# Mutating a helical minibinder against molybdenum cofactor biosynthesis protein B

The target was molybdenum cofactor biosynthesis protein B, or possibly one domain of it. Its site was a largely helical surface, rich in leucines and bordered by charged side chains.

Target sequence: MVPLSEAGQPRSVGCGVITASDTRTPETDSSGQLIQDRLTTAGHRVGSYHLVADEPEQIRPLVLSLAQRPDLQVLIITGGTGIAPRDVTYDAIATLITKTLPGFGELFRYLSYLEIGSRAMASRAVAGVCENTLIFSLPGSTKAVRLAMDELILPELRHLTSLLQ

The starting binder, 70 residues long, met this site with two helices.

Starting sequence: SEEEVAWAREQYDKLTLTLEWMEEYMEEAERAGGGGDNAELNREFMLSVYERLRRRLKRLKAYLEENELQ

The predicted pose of the binder on its target:
Amino acid sequence: MVPLSEAGQPRSVGCGVITASDTRTPETDSSGQLIQDRLTTAGHRVGSYHLVADEPEQIRPLVLSLAQRPDLQVLIITGGTGIAPRDVTYDAIATLITKTLPGFGELFRYLSYLEIGSRAMASRAVAGVCENTLIFSLPGSTKAVRLAMDELILPELRHLTSLLQ
Amino acid sequence: SEEEVAWAREQYDKLTLTLEWMEEYMEEAERAGGGGDNAELNREFMLSVYERLRRRLKRLKAYLEENELQ
């Protein structure tokens, strides 16, 4: 029996989740689990989850492939955003974005500064559009993920995706 | 509790600074001539966050008015 729709229910957004890590497994990927739990609790659909090495040649093709899926309107990537030589995910994602939301990164750093002071300068996050898919690239720590998801992404997700339709 | 009130005062102060920063950011972005699709999407994002945080500040203010010694 097909469930009837309920009046007033918010739109569900199809999302992909990617963790870029050289060391995590799906079982130890607490940040990826947090993203997925937050999305489903907010009524969104997690259409895919991937754990990949922090290497551009793995990250770029995966993001491009997922951006082509018509059932995914959003990709959330965590990890590899620091300034260490092996933190390459931020740079790889930046090359794919055609329309950046500069306010996202600036606001994320400002809010991080209120929590951790000047260390926020090494805390890189970006949001933007690849084709017609909204992409968020976040630091790998659960604290950074919680801040971005709860304060910036989840409250604005439906609105932002509707503007891309 | 006194701990809750102290926490709320800290959050209120931080949020006040955040909103002031956001106002300056948005004003500067407008002055720089933000046209086009990218600028509009960023503007809508910043405005939406700003209004949500303003509502949060209003609630914190009401809580503090009821619970702080004046």
């Amino acid at each position: 029996m097909v469930p009837l729709s309920e009046a007033g229910q918010p739109r569900s957004v199809g999302c992909g989740v990617i963790t870029a890590s050289d060391t995590r497994t799906p079982e130890t990927d607490s940040s990826g689990q947090l993203i997925q739990d937050r999305l489903t609790t907010a009524g969104h659909r997690v259409g895919s989850y991937h754990l990949v090495a922090d290497e551009p040649e793995q990250i770029r093709p995966l993001v491009l492939s997922l951006a082509q899926r018509p059932d995914l309107q959003v990709l959330i990537i965590t990890g590899g955003t620091g300034i260490a030589p092996r933190d390459v995910t931020y740079d790889a994602i930046a090359t794919l974005i055609t329309k950046t939301l500069p306010g996202f990164g600036e606001l994320f750093r400002y809010l991080s500064y209120l929590e951790i002071g000047s260390r926020a300068m090494a805390s890189r996050a970006v949001a933007g559009v690849c084709e017609n898919t909204l992409i968020f690239s976040l630091p790998g720590s659960t604290k950074a993920v919680r801040l971005a998801m709860d304060e910036l992404i989840l409250p604005e997700l439906r609105h932002l995706t509707s503007l891309l339709q | 509790s006194e701990e809750e009130v102290a926490w709320a005062r800290e959050q209120y102060d931080k949020l006040t600074l955040t909103l002031e920063w956001m106002e300056e950011y948005m004003e500067e972005a407008e002055r720089a001539g933000g046209g086009g699709d990218n600028a509009e999407l960023n503007r809508e994002f910043m405005l939406s966050v700003y209004e949500r945080l303003r509502r949060r500040l209003k609630r914190l203010k009401a809580y503090l008015e009821e619970n702080e010694l004046q």

All structures and effects here came from prediction and may not reflect real binding. Each candidate was built on the working design, the best up to that point. Mutations always belong to the binder, and residues numbered 99 or higher to the target.

## p.Leu17Arg/p.Trp21Phe

In the first helix, Leu17 made a backbone hydrogen bond with Tyr110, and Trp21 lay against Glu106, Leu107 and Tyr110. The variant's predicted affinity increased, and it became the working design. Both new residues kept those contacts. The smaller ring may have fitted better, or arginine may have suited an exposed edge.

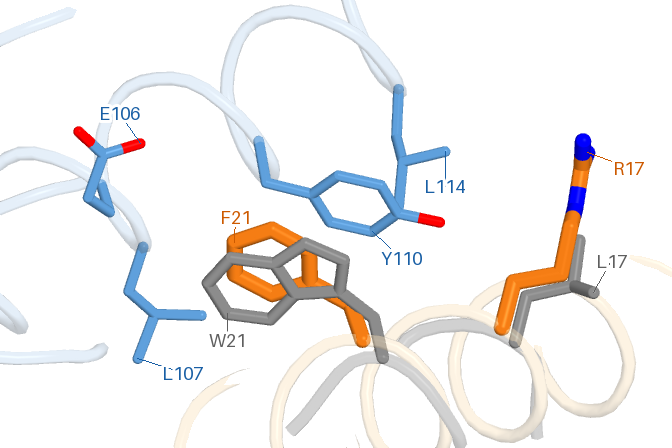
p.Leu17Arg/p.Trp21Phe near Glu106, Leu107, Tyr110 and Leu114, with old side chains gray, new ones orange and target residues blue. Throughout, dashed lines are the polar contacts of just the one model drawn; the description keeps to bonds found in a majority of the models.

## p.Phe21Tyr/p.Glu44Leu/p.Phe45Leu/p.Arg52Lys

Phe21 covered Glu106, Leu107 and Tyr110. In the second helix, Glu44 touched Leu163, Phe45 sat among Phe104, Leu152, Glu156 and Leu160, and Arg52 engaged Glu151, Pro155 and Glu156. One would expect this candidate to bind far more weakly than the working design. It could not be placed reliably, leaving the cause unresolved.

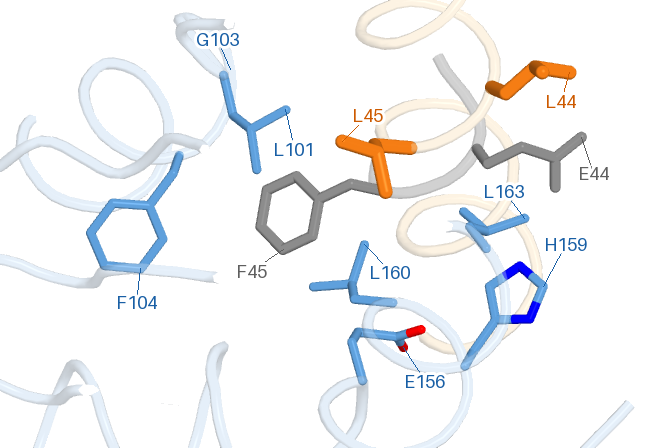
p.Glu44Leu/p.Phe45Leu near Phe104, Leu160 and Leu163.

## p.Phe21Ala/p.Met22Thr

Phe21 spanned Glu106, Leu107 and Tyr110, with Met22 also against Leu107. These mutations made the modelled interaction much weaker. Thr22 still reached Leu107, but Ala21 retained only Tyr110, and Arg17 lost its hydrogen bond. Removing the ring probably left this patch poorly covered.

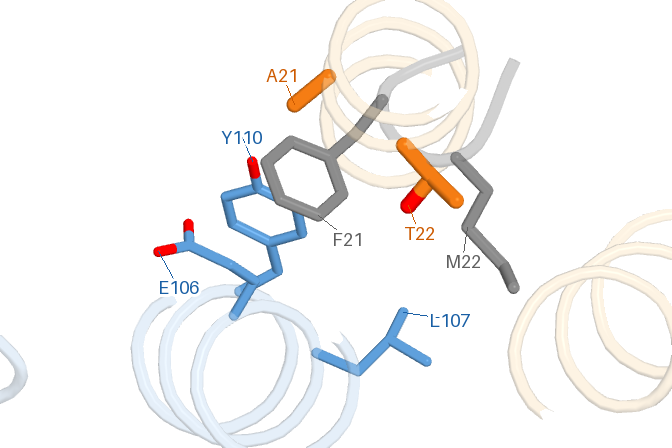
p.Phe21Ala/p.Met22Thr beside Glu106, Leu107 and Tyr110.

## p.Arg17Pro/p.Arg52Pro

Arg17 hydrogen-bonded to Tyr110, while Arg52 bonded to the Glu151 backbone and paired with Glu156. Predicted affinity fell sharply. No dependable complex emerged, plausibly because proline, lacking an amide hydrogen, disrupted both helices.

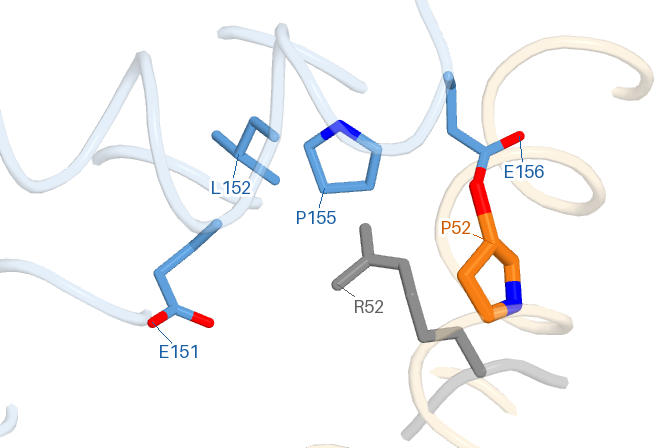
p.Arg52Pro near Glu151, Pro155 and Glu156.

## p.Arg17Lys/p.Leu41Met/p.Asn42Met/p.Glu44Leu

Arg17 bonded to Tyr110, Leu41 touched Leu101, and both Leu41 and Glu44 met Leu163. Asn42 lay over Leu101 and Pro102, hydrogen-bonded to the Gly103 backbone. Much looser binding would be expected of this variant. Lys17 and Leu44 preserved their contacts, and Met41 traded Leu163 for Leu160 and Leu164. Met42 gave up the hydrogen bond, perhaps leaving a backbone group unsatisfied.

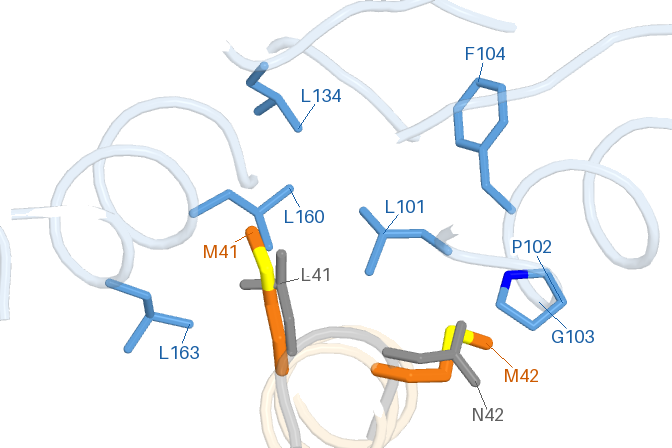
p.Leu41Met/p.Asn42Met near Leu101, Pro102, Gly103 and Leu160.

## p.Tyr25Phe/p.Arg54Lys

Tyr25 rested on Gly103 and Glu106 and hydrogen-bonded to the Gly103 backbone; Arg54 had no lasting target contact. The pair weakened the computed interaction. Phe25 stayed against the target and added Pro102, but lost the bond. Since Lys54 also made no contact, the missing hydroxyl was the likelier cause.

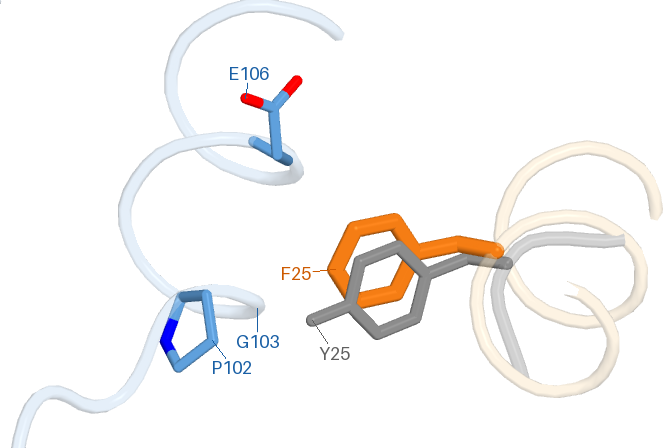
p.Tyr25Phe beside Pro102, Gly103 and Glu106.

## p.Tyr25His/p.Glu44Gln/p.Ser48Arg/p.Val49Ile

Tyr25 bonded to Gly103, Glu44 touched Leu163, Ser48 bonded to Glu156, and Val49 met Leu107 and Glu156. Predicted affinity dropped steeply. Gln44 and Ile49 kept their partners, and Arg48 formed a salt bridge with Glu156 and reached His159. His25, however, bonded to Glu106 instead of Gly103, a loss the new bridge apparently could not offset.

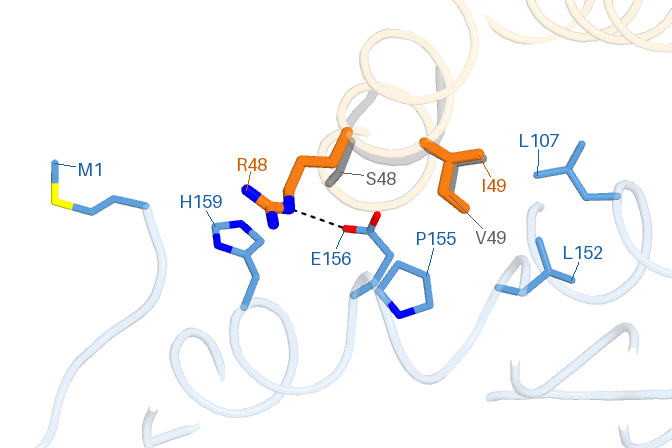
p.Ser48Arg/p.Val49Ile near Leu107, Glu156 and His159.

## p.Asp37Glu/p.Asn42Asp/p.Ser48Gly/p.Leu53Phe

Asp37 touched Lys99, Asn42 bonded to Gly103, Ser48 bonded to Glu156, and Leu53 grazed Glu151. One would expect this candidate to bind more tightly, and it replaced the working design. Glu37 formed a salt bridge with Lys99, Phe53 reached Leu111, and Asp42 kept asparagine's contacts. Gly48 lost its bond, but Val49 gained Leu152 and a backbone bond with Glu156, while Tyr25 gained Pro102. Longer reach at 37 and 53 may have helped, though no mutation was isolated.

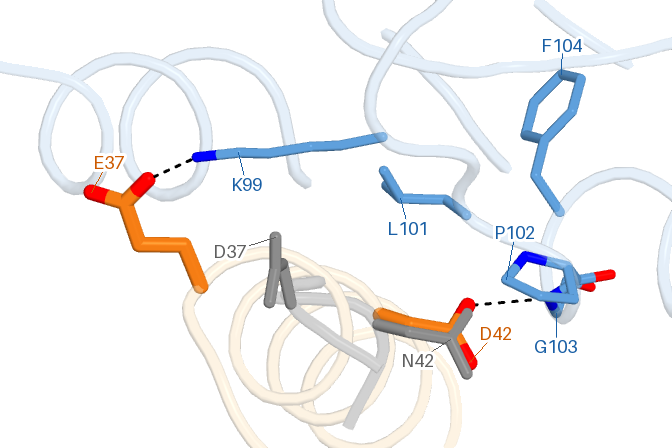
p.Asp37Glu/p.Asn42Asp near Lys99, Leu101, Pro102 and Gly103.

## p.Tyr25Gln/p.Glu44Arg/p.Phe45Leu/p.Phe53Asn

Tyr25 bonded to Gly103, Glu44 engaged His159 and Leu163, Phe45 filled the patch around Phe104, and Phe53 touched Leu111. Together the mutations greatly weakened the predicted interaction. Arg44 kept its partners, but Gln25 bonded only to Glu106, Leu45 lost Gly103 and Leu152, and Asn53 left Leu111. Stripping out these aromatic rings probably cost too much buried surface.

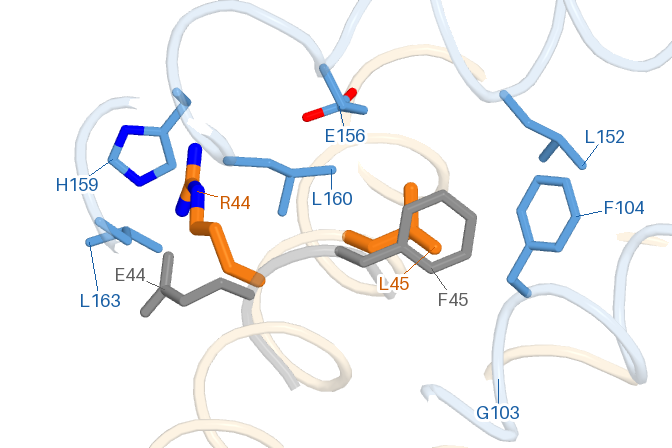
p.Glu44Arg/p.Phe45Leu near Phe104, Leu152, His159 and Leu163.

## p.Thr18Ala/p.Asn38Gly

Thr18 leaned on Tyr110, and Asn38 lay along Lys99 and Thr100, bonding to the latter's backbone. Predicted affinity was roughly maintained, and the working design stood. Both replacements only skimmed the target, and Arg17 lost its bond. These contacts were perhaps dispensable, or offset as Arg17, Leu41 and Phe45 each found another target leucine.

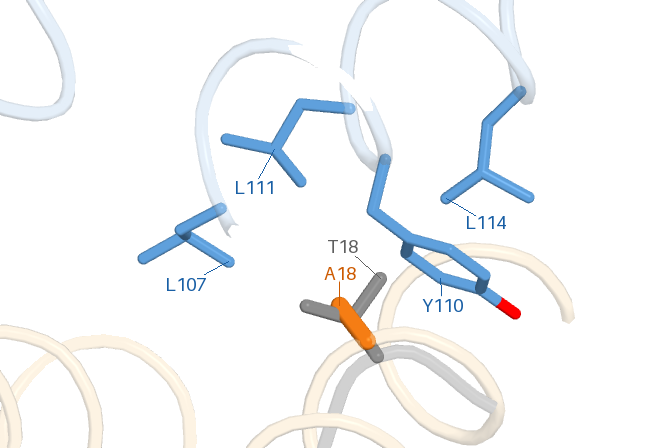
p.Thr18Ala near Tyr110, Leu111 and Leu114.

## p.Thr18Ala/p.Glu44His

Thr18 touched Tyr110, while Glu44 bonded to His159 and met Leu163. This variant would be expected to bind about as tightly as the working design, which was retained. Ala18 again made only glancing contact and Arg17 lost its bond. His44 reproduced the glutamate's contacts, suggesting that negative charge was unnecessary there.

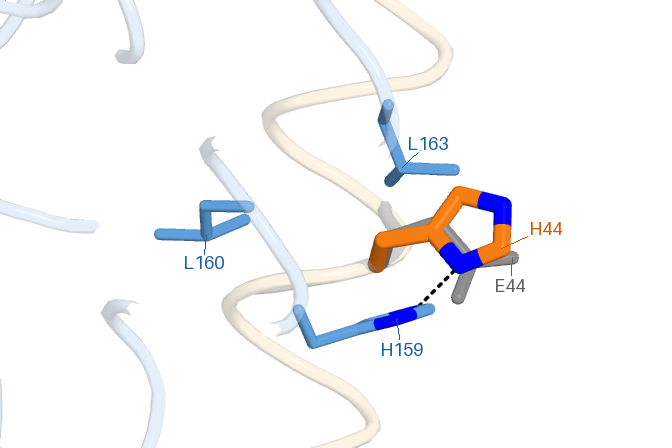
p.Glu44His beside His159, Leu160 and Leu163.

## p.Val49Thr/p.Gln70Ser

Val49 met Leu107, Leu152 and Glu156; the terminal Gln70 had no steady partner. The modelled interaction was neither appreciably stronger nor weaker, so neither mutation was kept. Ser70 stayed free. Thr49 retained the backbone bond with Glu156 but shed the packing, and Arg52 lost its Glu151 salt bridge. Threonine's valine-like shape may explain the tolerance.

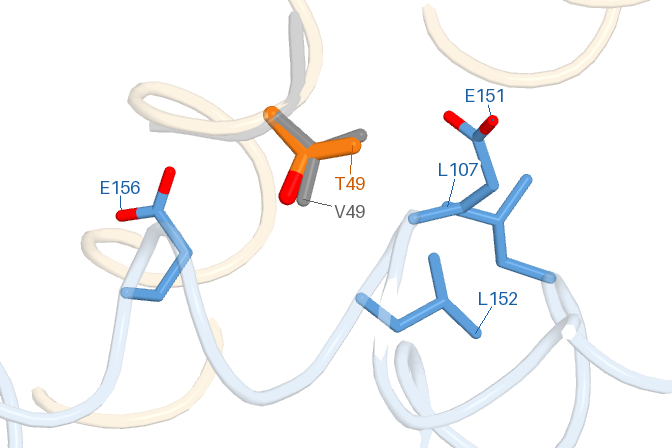
p.Val49Thr near Leu107, Leu152 and Glu156.

## p.Arg17Ile/p.Met22Gln/p.Asp42Glu/p.Arg52Gln

Arg17 bonded to Tyr110, Met22 touched Leu107, Asp42 bonded to Gly103, and Arg52 bridged Glu151 and Glu156. Computed affinity decreased greatly. Gln22 and Glu42 held their contacts, whereas Ile17 lost its bond. Gln52 still reached the Glu151 backbone and Pro155 but could form no salt bridges, probably a serious loss between acidic residues.

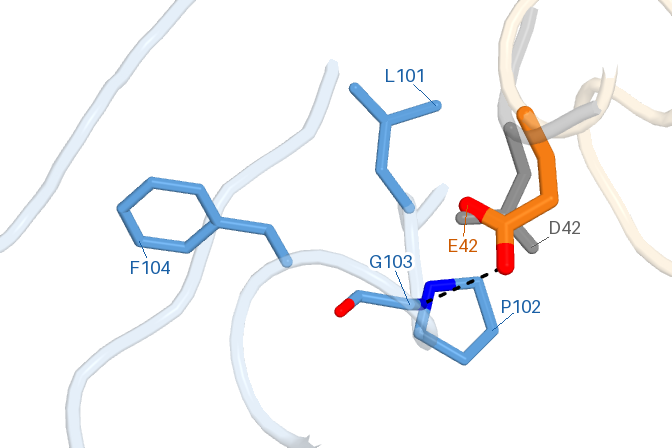
p.Asp42Glu beside Leu101, Pro102 and Gly103.

## p.Lys14Arg/p.Phe21Gln/p.Glu37Gly/p.Arg56Leu

Lys14 brushed Leu114, Phe21 covered Glu106, Leu107 and Tyr110, Glu37 paired with Lys99, and Arg56 paired with Glu151. One would expect far weaker binding from this candidate. Arg14 remained marginal, both salt bridges vanished, and Gln21, like alanine before it, kept only Tyr110. Lost packing and lost charge pairing probably both contributed.

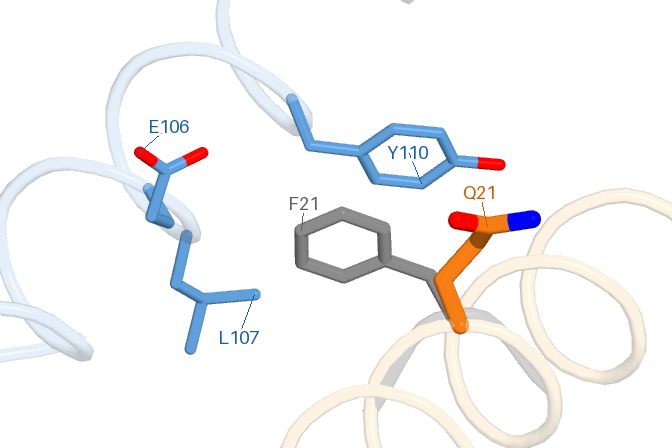
p.Phe21Gln beside Glu106, Leu107 and Tyr110.

## p.Leu41Glu/p.Val49Leu

Leu41 nestled among Leu101, Leu160 and Leu163, and Val49 met Leu107, Leu152 and Glu156. The mutations made the predicted interaction weaker. Glu41 retained only Leu163, as might be expected of a charge among leucines. Leu49 exchanged Leu107 for Pro155, and its bulk may have cost Arg52 its bond to the Glu151 backbone.

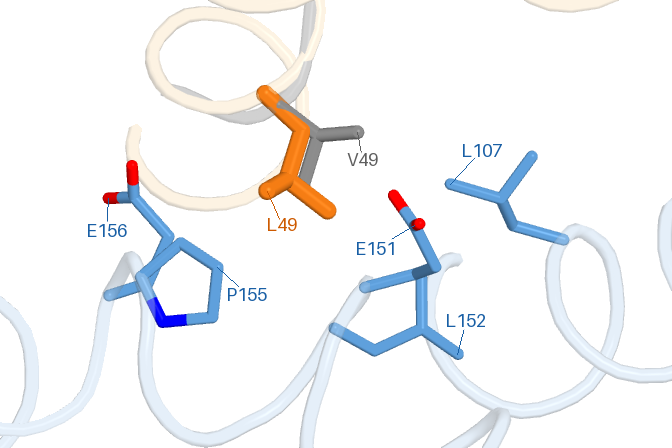
p.Val49Leu near Leu107, Leu152, Pro155 and Glu156.

## p.Asp42His/p.Phe45Val

Asp42 lay over Leu101 and Pro102 and bonded to Gly103; Phe45 touched Gly103, Phe104, Leu152, Glu156 and Leu160. Modelled affinity fell a long way. His42 preserved the aspartate's contacts, but Val45 reached only Leu160, presumably leaving the hydrophobic centre underfilled.

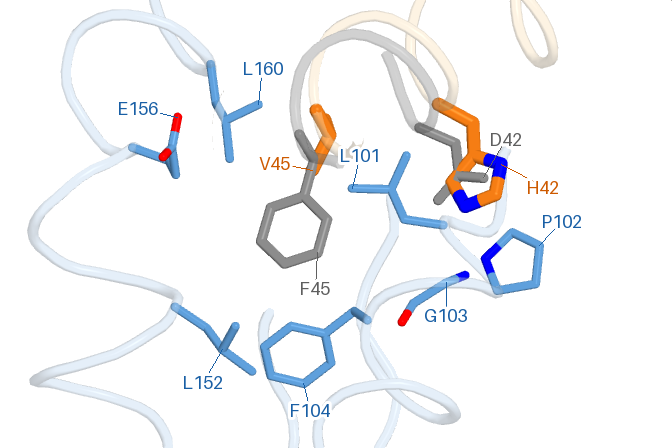
p.Asp42His/p.Phe45Val near Gly103, Phe104, Leu152 and Leu160.

## p.Lys14Ala/p.Arg17His/p.Glu37Lys/p.Asp42Glu

Lys14 grazed Leu114, Arg17 bonded to Tyr110, Glu37 paired with Lys99, and Asp42 bonded to Gly103. This variant would be expected to bind less tightly than the working design. Ala14, His17 and Glu42 behaved like their predecessors, but Lys37 abandoned Lys99 and merely skimmed Leu163 and Leu164. Charge reversal was the most evident explanation.

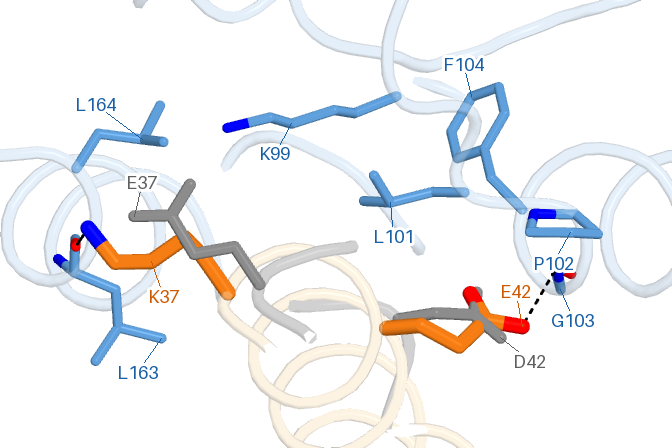
p.Glu37Lys/p.Asp42Glu near Lys99, Gly103, Leu163 and Leu164.

## p.Arg17Glu/p.Met46Phe/p.Arg52Leu/p.Arg56Leu

Arg17 bonded to Tyr110, Met46 touched Gly103, Arg52 paired with Glu151 and Glu156, and Arg56 with Glu151. These changes left the predicted interaction far weaker. No trustworthy binding geometry was found, although removing both arginines facing the acidic patch was a plausible cause.

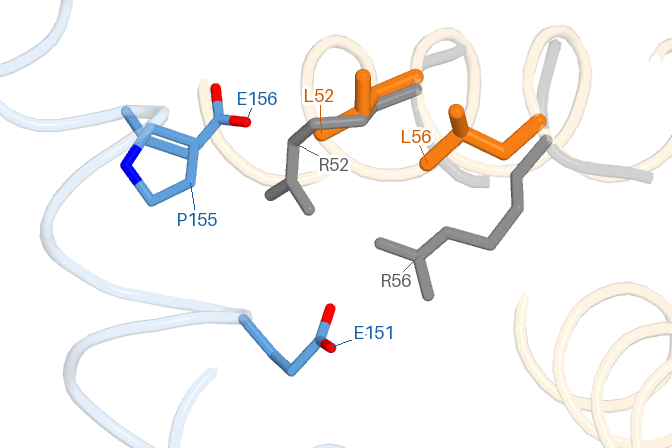
p.Arg52Leu/p.Arg56Leu, laid onto the working design's pose, near Glu151, Pro155 and Glu156.

## p.Leu41His/p.Phe45Val

Leu41 met Leu101, Leu160 and Leu163, beside Phe45 in the patch around Phe104. Predicted affinity decreased sharply. His41 only brushed Leu101 and Leu163, and Val45 again held just Leu160. A polar ring next to an undersized side chain probably suited this nonpolar surface poorly.

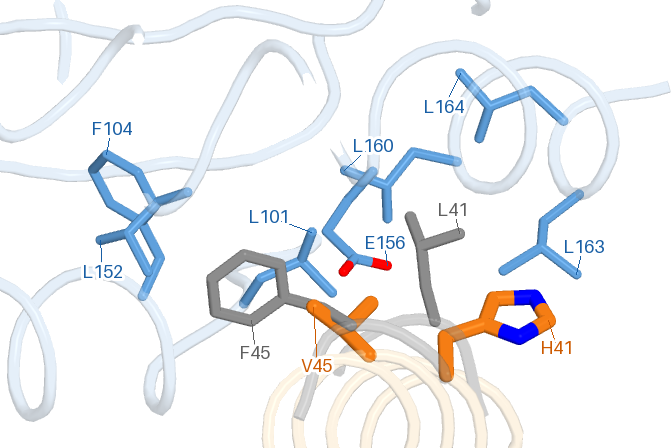
p.Leu41His/p.Phe45Val near Leu101, Phe104, Leu160 and Leu163.

## What the target wanted

The best design carried p.Leu17Arg/p.Trp21Phe/p.Asp37Glu/p.Asn42Asp/p.Ser48Gly/p.Leu53Phe. Its interface was modelled confidently, and it was predicted to bind better than the starting design.

Final sequence: SEEEVAWAREQYDKLTRTLEFMEEYMEEAERAGGGGENAELDREFMLGVYERFRRRLKRLKAYLEENELQ

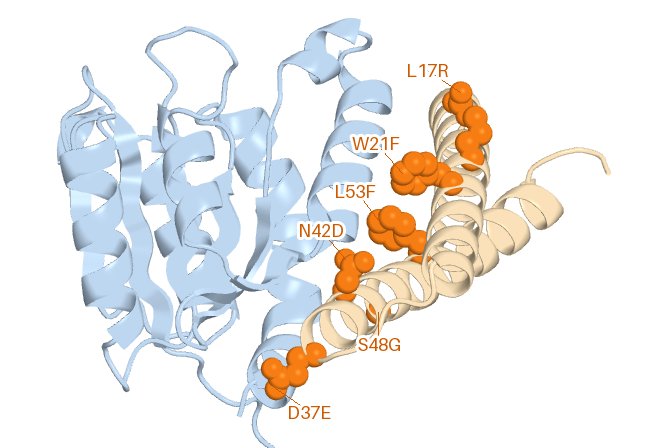
The final complex, with the target pale blue, the binder pale orange and the side chains that differ from the start as orange spheres.

Because mutations came in groups, each position's role remained an inference. The predictions favored a hydrophobic centre on the binder: Phe45 against Phe104, Leu152 and Leu160, Leu41 among the neighbouring leucines, and Phe21 across Leu107 and Tyr110. Phe53 extended this cover to Leu111, and a compact valine or threonine suited position 49. Tyr25 and a short polar residue at 42 supplied hydrogen bonds to the Gly103 backbone.

Around that centre, the predictions favored complementary charges, with Glu37 facing Lys99, and Arg52 and Arg56 facing the acidic patch of Glu151 and Glu156. Positions 18, 38, 44 and 70 tolerated the occasional substitution. They disfavored smaller or polar replacements for Phe21, smaller ones for Phe45, polar residues at 41, loss of the Tyr25 hydroxyl, positive charge at 37, helical prolines, and every replacement tried for Arg52.